User: How does this starting nanobody sit on its target, the bacterial 50S ribosomal protein L30?

Target: MLRIELFRSVIGQHPRNRKTVAALGLRKPHHVLEKEDTPSIRGMIHNVAHMLIVTDLTSGEVIVDARKIKRRTLTRDHKPPETH

Starting design: QVQLQESGGGLVQAGDSLRLSCTTSGSTSDILTMGWFRQAPGEEREFGASISLDGDTKYADSVKGRFTISRDNAKNTVYLQMNSLKAEDTAVYYCAASRYYTTRTASWYDYWGQGTQVTVSS

The two are predicted to dock like this:
Amino acid sequence: MLRIELFRSVIGQHPRNRKTVAALGLRKPHHVLEKEDTPSIRGMIHNVAHMLIVTDLTSGEVIVDARKIKRRTLTRDHKPPETH
Amino acid sequence: QVQLQESGGGLVQAGDSLRLSCTTSGSTSDILTMGWFRQAPGEEREFGASISLDGDTKYADSVKGRFTISRDNAKNTVYLQMNSLKAEDTAVYYCAASRYYTTRTASWYDYWGQGTQVTVSS
């Protein structure tokens, strides 16, 4: 069982990321839910990890913390090479 | 696909130091955490240390103060500096990579190396 908190607003996020957050069942910032620990749930968490705080309820360990992940830019790559 | 290659293992005496290296290659853009685990014969794989992309580190209590994990992003290499080695540190040491930011739990690591043997004689 995983405890999943939406830490960041979906506003301004890429549509792909908004769809993934919605597929997890998360609707607004600070919304919290529990999900089974399955490969598909882990894949969705990975794709939007920069927006989540996730706790593995079996161990009590926080395994995803959006506050510790550098925000990916929206430049198609994580760094724009020539924006000067 | 991510490939991990450990190196630096060997036979040393108690009190010696040893540095392990782990080089990553392949599609590494999704990797947020690198870690070292170890497994003695007949035992379960045990967390040793981890380092996140931001440089945040975690250590098992049994190695804290003796082991230091570090990262050279330019070389795609993670190091485990092991000081004041003890016979109980004898194990196969595995490098592992995770698409999750921080974790001590082996099941959250997606990619694993083949392991390198560290043997500490007393």

Model: Every structure here is computed, and every gain, loss or tie is an estimate rather than a measurement. Numbering is sequential along each chain, not by an antibody scheme.

The binder relies mainly on CDR3. Its Tyr100 lies against the target's helical Arg42, Ile45 and His46 and strand residue Val64, while its Trp108 covers the target's Leu2, Arg42 and Ile63. Binder Thr103 and Thr105 hydrogen-bond to target Glu61, and binder Ser107 to target Arg42. In CDR2, Lys58 sits near a like charge, target Lys68.

User: What does the mutation Arg99→Leu in CDR3 do?

Model: It is predicted to be tolerated. Leucine rests on target His46 as arginine did, though a backbone hydrogen bond to it goes. The charge seems dispensable, and the starting design stays the best so far.

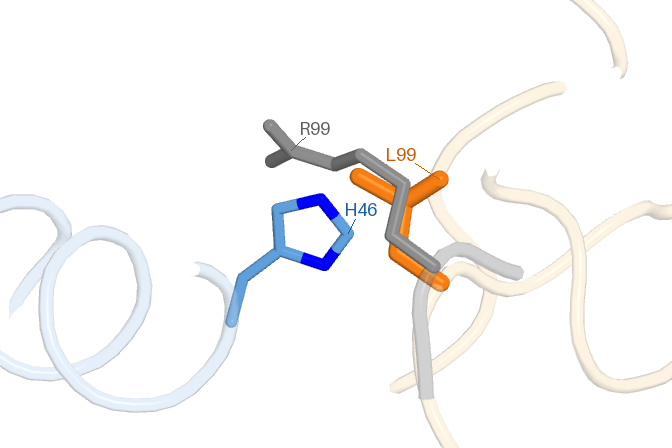
Arg99→Leu beside target His46, with the old side chain gray, the new one orange and target residues blue. Here and below, any dashes link polar atoms that lie close in one sampled model; the text follows the consensus of the predictions, so the two can differ.

User: And Ser98→Ala with Thr102→Gly, both in CDR3?

Model: Predicted binding is essentially unchanged, so neither is kept. Position 98 has no lasting target contact either way, and 102 only grazes the strand around target Val62.

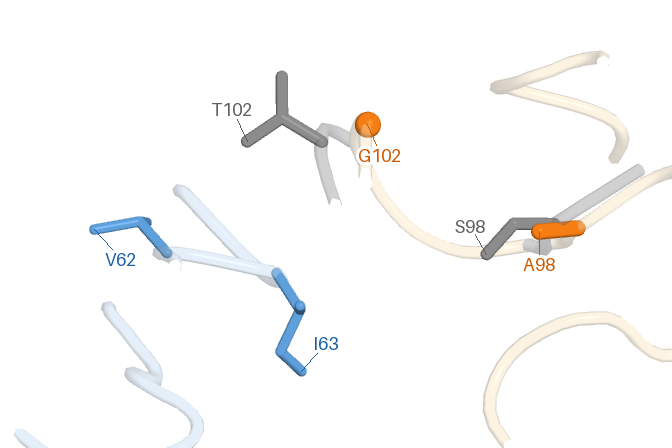
Thr102→Gly and Ser98→Ala, with target Val62 and Ile63.

User: What about Thr102→Leu with Trp108→Lys?

Model: Predicted affinity falls, and both are dropped. The design has no reliable pose. Tryptophan supplied a broad packing surface and a hydrogen bond to target Asp56, which lysine might struggle to replace, but the mutations cannot be separated.

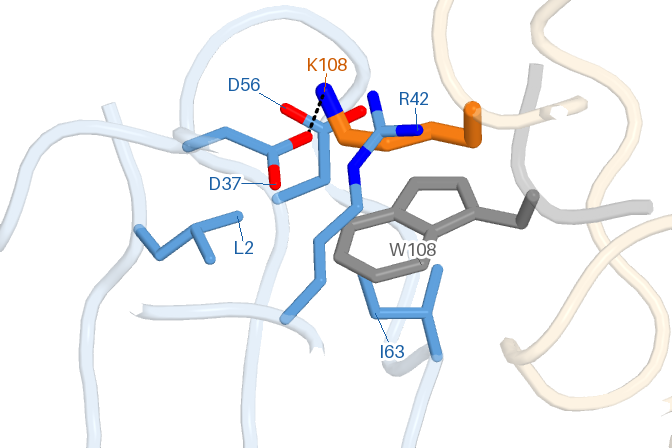
Trp108→Lys among target Leu2, Arg42, Asp56 and Ile63.

User: How does Tyr101→Asp in CDR3 fare?

Model: It is predicted to be advantageous, giving the best design so far. Tyrosine leaned on target Lys68 and Ile69. Aspartate forms a salt bridge with that lysine and lies against target Ile63, hydrogen-bonded backbone to backbone. Binder Lys58 also leaves target Lys68 to pair with target Glu61. Better charge matching is a plausible reason.

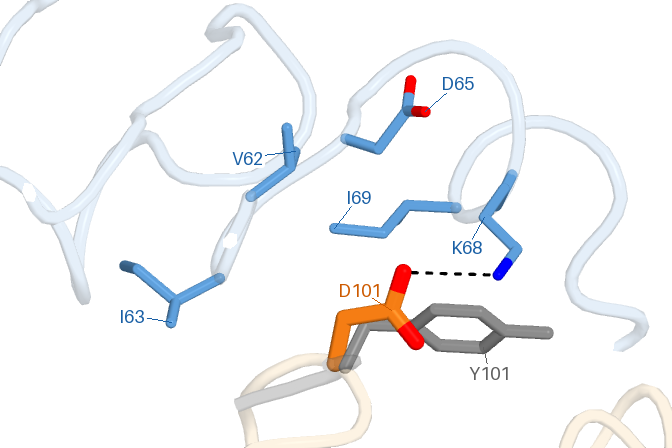
Tyr101→Asp near target Ile63, Lys68 and Ile69.

User: Building on that, Arg99→Tyr?

Model: Predicted affinity holds about level, and arginine stays. The ring lies on target His46 too, suggesting this contact accepts varied side chains.

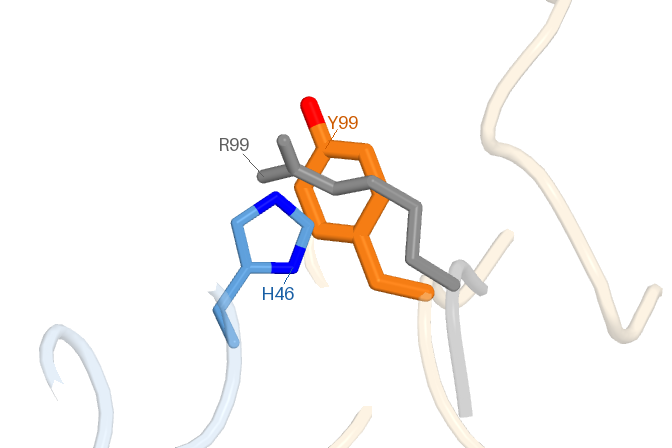
Arg99→Tyr beside target His46.

User: What of Lys58→Tyr together with Thr102→Gly?

Model: The pair is predicted to be severely damaging and is discarded. No dependable pose emerges. Tyrosine cannot keep the lysine's salt bridge to target Glu61, and glycine may loosen CDR3. That glycine was tolerated in an earlier design, which casts suspicion on position 58 without settling it.

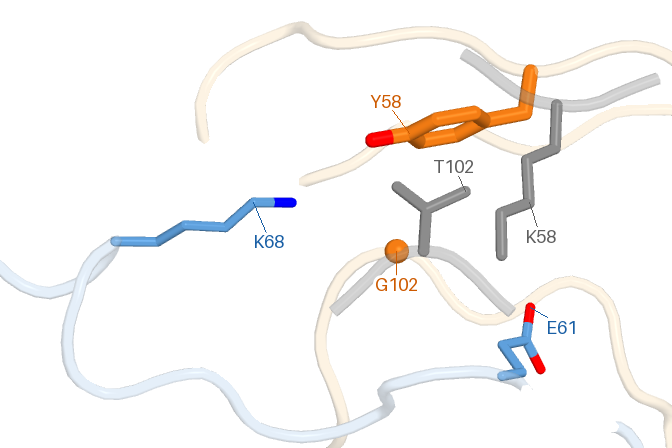
Lys58→Tyr and Thr102→Gly, with target Glu61 and Lys68.

User: Suppose CDR3 takes Asp101→Tyr, Arg104→His, Ser107→Trp and Trp108→Gln.

Model: This design is far inferior by the score and is set aside, with its placement uncertain. The replaced residues engaged target Lys68, Glu61, Arg42 and Ile63, so much of the interface changes at once and no single mutation can be blamed.

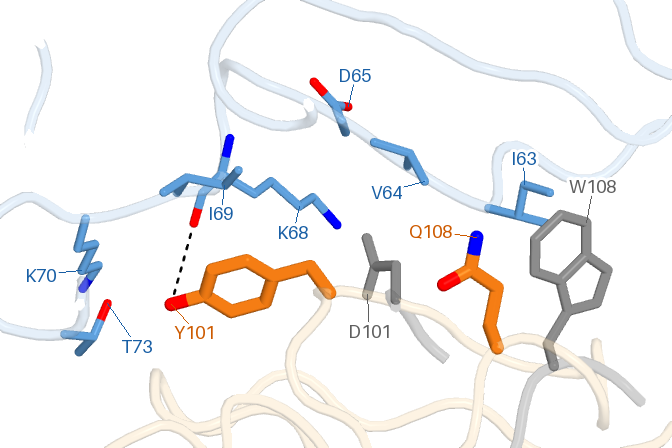
Asp101→Tyr and Trp108→Gln, with target Ile63, Val64, Lys68 and Ile69.

User: What happens with Asp56→Lys in the binder's CDR2?

Model: Predicted binding is about the same, and aspartate is retained. A salt bridge to target Lys68 gives way to neighboring positive charges. The contacts do not explain why that costs so little.

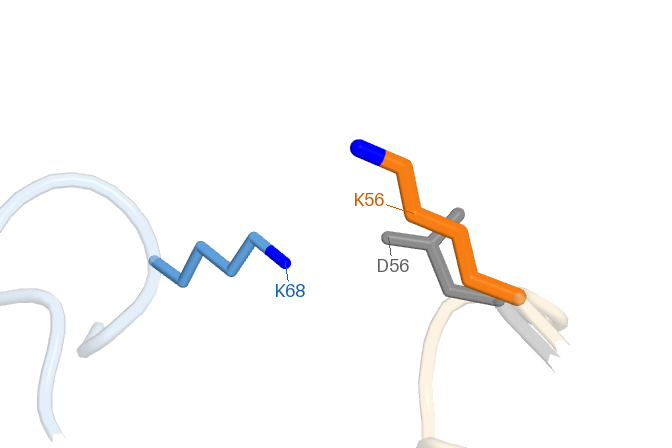
Binder Asp56→Lys near target Lys68.

User: And Leu32→Phe in CDR1 with Tyr100→Leu?

Model: Predicted affinity falls sharply, so neither carries forward. The binder cannot be placed with confidence. Leu32 had no stable target contact, whereas Tyr100 lay on target Ile63 and Val64. Losing the flat ring may matter, though a bulkier residue 32 could also disturb the loops.

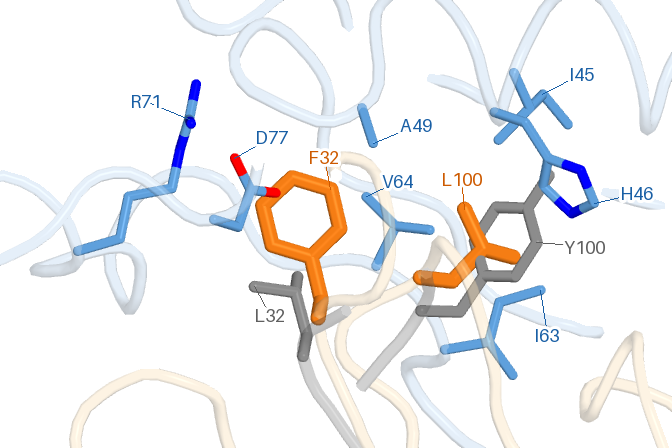
Tyr100→Leu and Leu32→Phe, with target Ile45, His46, Ile63 and Val64.

User: How about Leu32→Ile and Tyr100→Ile, plus Thr105→Glu and Ser107→Arg in CDR3?

Model: Predicted binding is greatly reduced, with no trustworthy pose, and all are rejected. Besides removing the ring again, they could put glutamate near target Glu61 and arginine near target Arg42. Either repulsion might contribute.

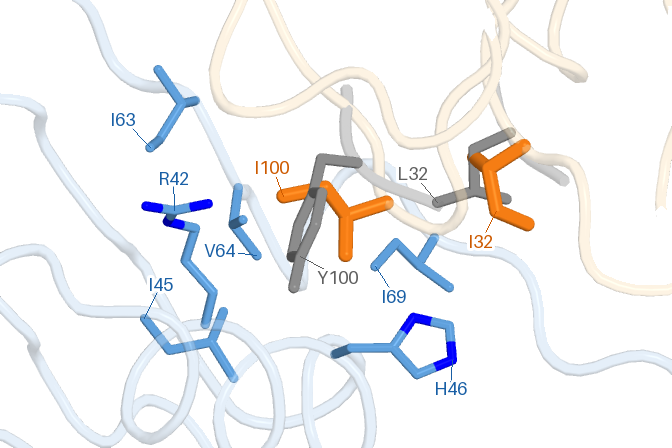
Tyr100→Ile and Leu32→Ile, with target Arg42, His46, Ile63 and Val64.

User: What does Thr103→Gly do alone?

Model: It is predicted to be damaging, so threonine stays. Its side-chain hydrogen bond to target Glu61 becomes a backbone one, and the pose shifts. Neighboring binder threonines gain bonds to that glutamate, but binder Arg104 stops packing on it and binder Asp56 loses target Lys68. Thr103 may help hold the loop in position.

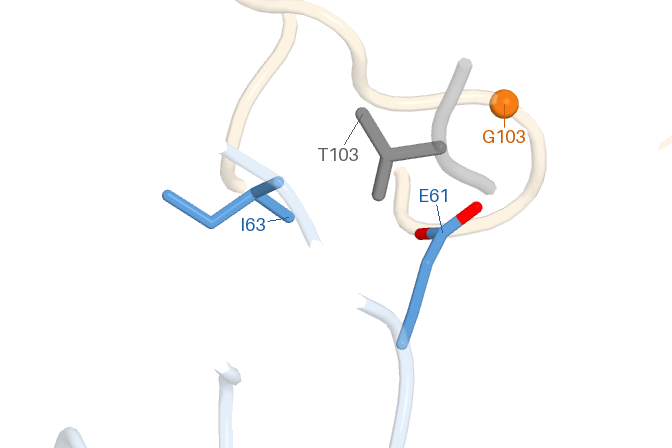
Thr103→Gly with target Glu61 and Ile63.

User: And the binder's Asp56→Thr with Arg99→Lys?

Model: They are predicted to be tolerated, leaving the best design so far in place. Lysine keeps the contact with target His46, while threonine loses target Lys68. The salt bridges from binder Lys58 and Asp101 also vanish as CDR3 gains hydrogen bonds to target Glu61, so these polar contacts seem partly interchangeable.

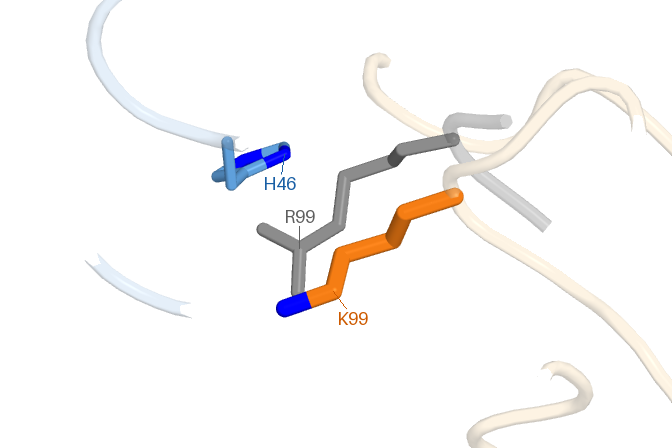
Arg99→Lys beside target His46.

User: What comes of Thr33→Ser in CDR1 with Tyr100→Phe?

Model: Predicted affinity rises, making this the best design so far. Phenylalanine keeps target Ile63 and Val64 and also reaches target Arg42 and His46, to which binder Asp30 in CDR1 gains a hydrogen bond. A ring without a hydroxyl may suit this largely nonpolar patch. Residue 33 makes no steady contact before or after, but could share the credit.

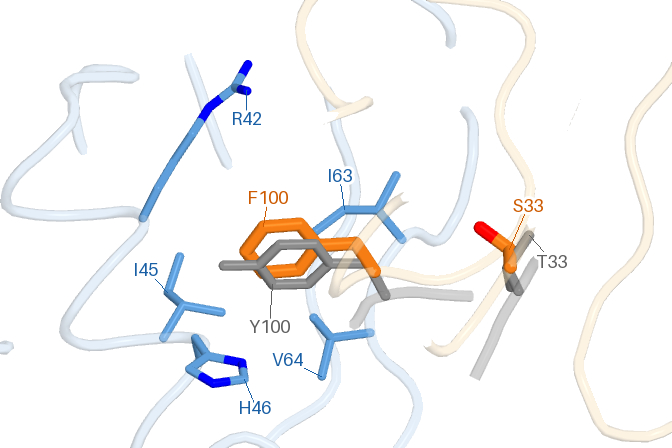
Tyr100→Phe and Thr33→Ser, with target Arg42, His46, Ile63 and Val64.

User: From there, Thr103→Asn with Arg104→Tyr?

Model: The design is inferior by the score and is not adopted. Asparagine bonds to target Glu61 only through its backbone, and tyrosine packs there without arginine's backbone bond or charge. Binder Asp56 and Lys58 lose their salt bridges, which new hydrogen bonds nearby apparently fail to offset.

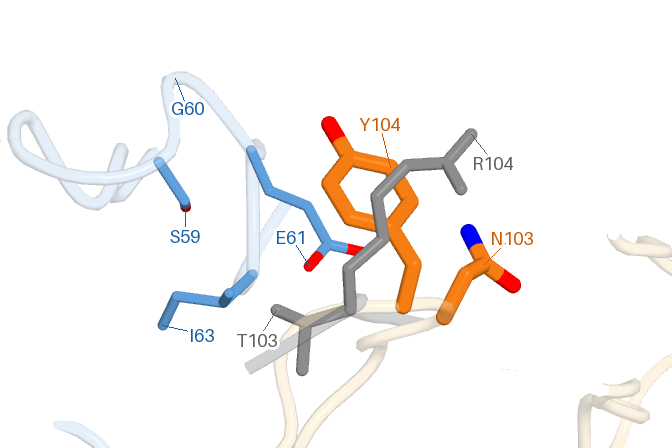
Arg104→Tyr and Thr103→Asn near target Ser59, Glu61 and Ile63.

User: What about Ser107→His?

Model: Predicted binding is sharply reduced, and serine remains. Histidine keeps the hydrogen bonds to target Arg42 and adds contact with Asp37 in a target loop, while binder Phe100 loses target His46. The added contacts do not account for the drop; perhaps the larger side chain unsettles the fit.

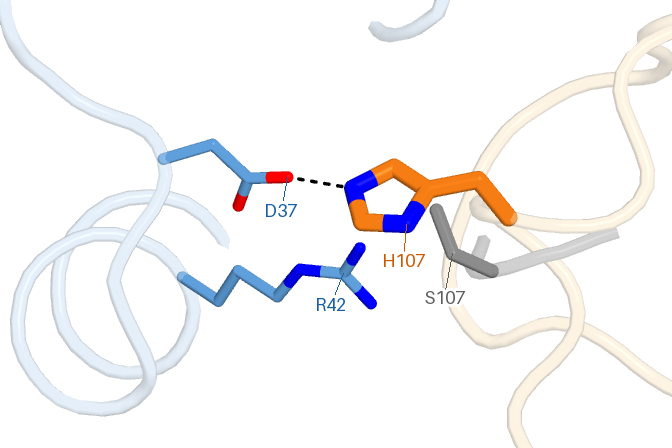
Ser107→His with target Asp37 and Arg42.

User: How does Leu53→Arg in CDR2 fare alongside Arg99→Leu, Thr102→Asn and Asp110→Gln in CDR3?

Model: The combination is superior by the score and becomes the best design so far. The contacts offer little explanation. Positions 53 and 110 have no steady target partner, 102 still only brushes the strand, and Leu99 takes over arginine's contact with target His46, which binder Asp30 loses. No one mutation can be credited.

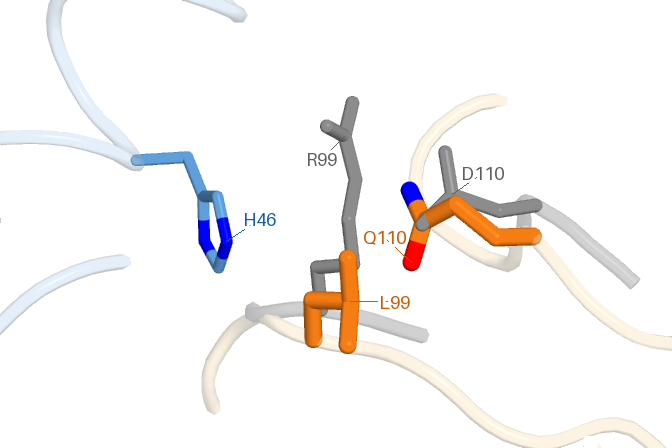
Arg99→Leu and Asp110→Gln, with target His46.

User: On that design, Leu99→Pro with Arg104→Tyr?

Model: Predicted affinity falls, and both are dropped. Proline still touches target His46. Tyrosine preserves the packing and backbone bond to target Glu61, but not the salt bridge arginine now makes. The lost charge may be responsible, as may proline's constraint on the loop.

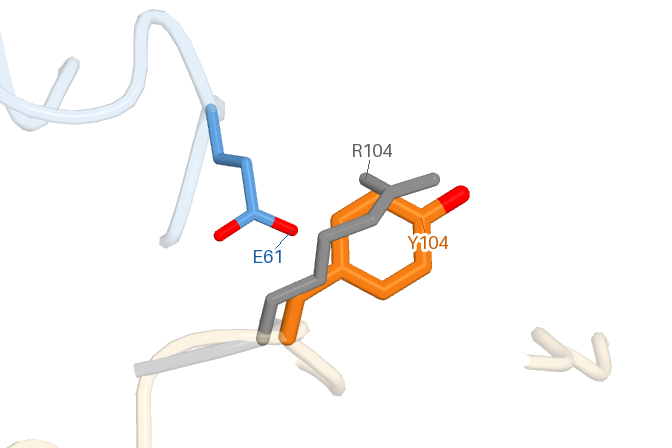
Arg104→Tyr beside target Glu61.

User: And Arg104→Lys with Thr105→Pro?

Model: This is predicted to be heavily damaging and is not kept. The pose is unresolved even though lysine retains the charge. Thr105 only skimmed target Asp56, Ser59 and Glu61, so proline may distort the backbone, or lysine may not reproduce arginine's hold on that glutamate.

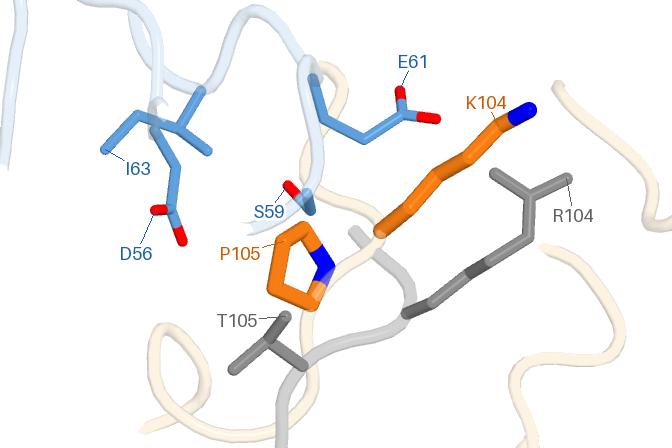
Thr105→Pro and Arg104→Lys, with target Asp56, Ser59 and Glu61.

User: What about Leu99→Met, Phe100→Tyr, Thr103→Ser and Arg104→Tyr?

Model: Predicted binding is much reduced, with no credible pose, so the best design so far stands. These mutations alter both the packing around target His46 and the polar contacts with target Glu61, and their effects cannot be disentangled.

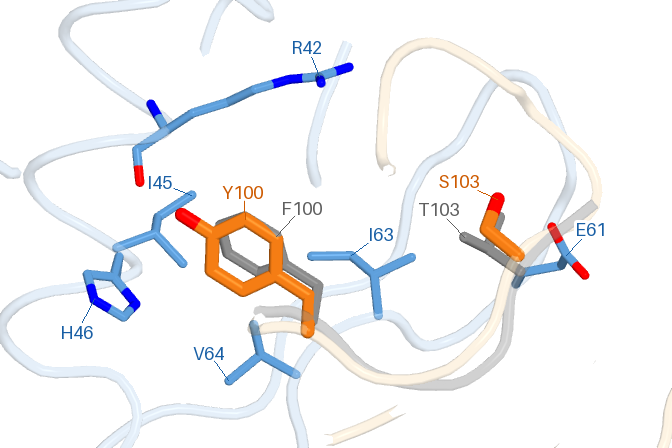
Phe100→Tyr and Thr103→Ser laid onto the earlier design's pose, with target Arg42, His46, Glu61 and Ile63.

User: Which design is best overall?

Model: The one combining Thr33→Ser, Leu53→Arg, Arg99→Leu, Tyr100→Phe, Tyr101→Asp, Thr102→Asn and Asp110→Gln. It is far superior to the start by the score, and its interface is predicted with confidence.

Final design: QVQLQESGGGLVQAGDSLRLSCTTSGSTSDILSMGWFRQAPGEEREFGASISRDGDTKYADSVKGRFTISRDNAKNTVYLQMNSLKAEDTAVYYCAASLFDNTRTASWYQYWGQGTQVTVSS

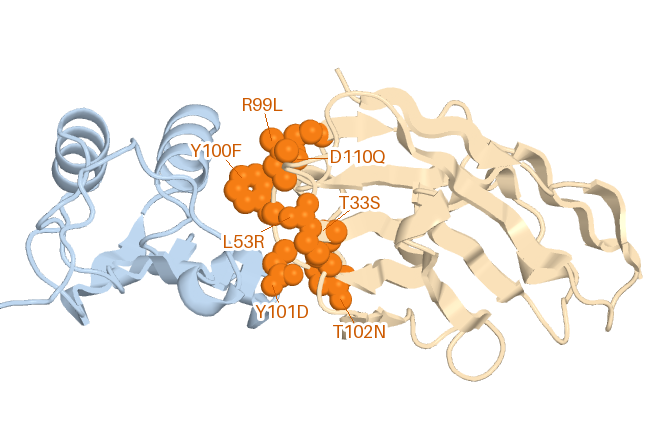
The whole final complex, with the target pale blue, the binder pale orange and side chains that differ from the start as orange spheres.

User: So what does this target want from a binder?

Model: The predictions favor aromatic packing flanked by matched charges. On the binder, Phe100 covers target His46, Ile63 and Val64, and Trp108 covers target Leu2, Arg42 and Ile63. An acidic residue at 101 suits target Lys68, joined in the final design by binder Asp54. Target Glu61 is met by the binder's positive Lys58 and Arg104 and the hydroxyl of Thr103, and target Arg42 by the small, polar Ser107. Binder positions 56 and 99 are more permissive.

The clearest things to avoid, each tested alone, are glycine at 103 and histidine at 107. The predictions also disfavor aliphatic residues at 100, replacing Lys58, Arg104 or Trp108, and prolines at 99 or 105, though those changes came only in combinations.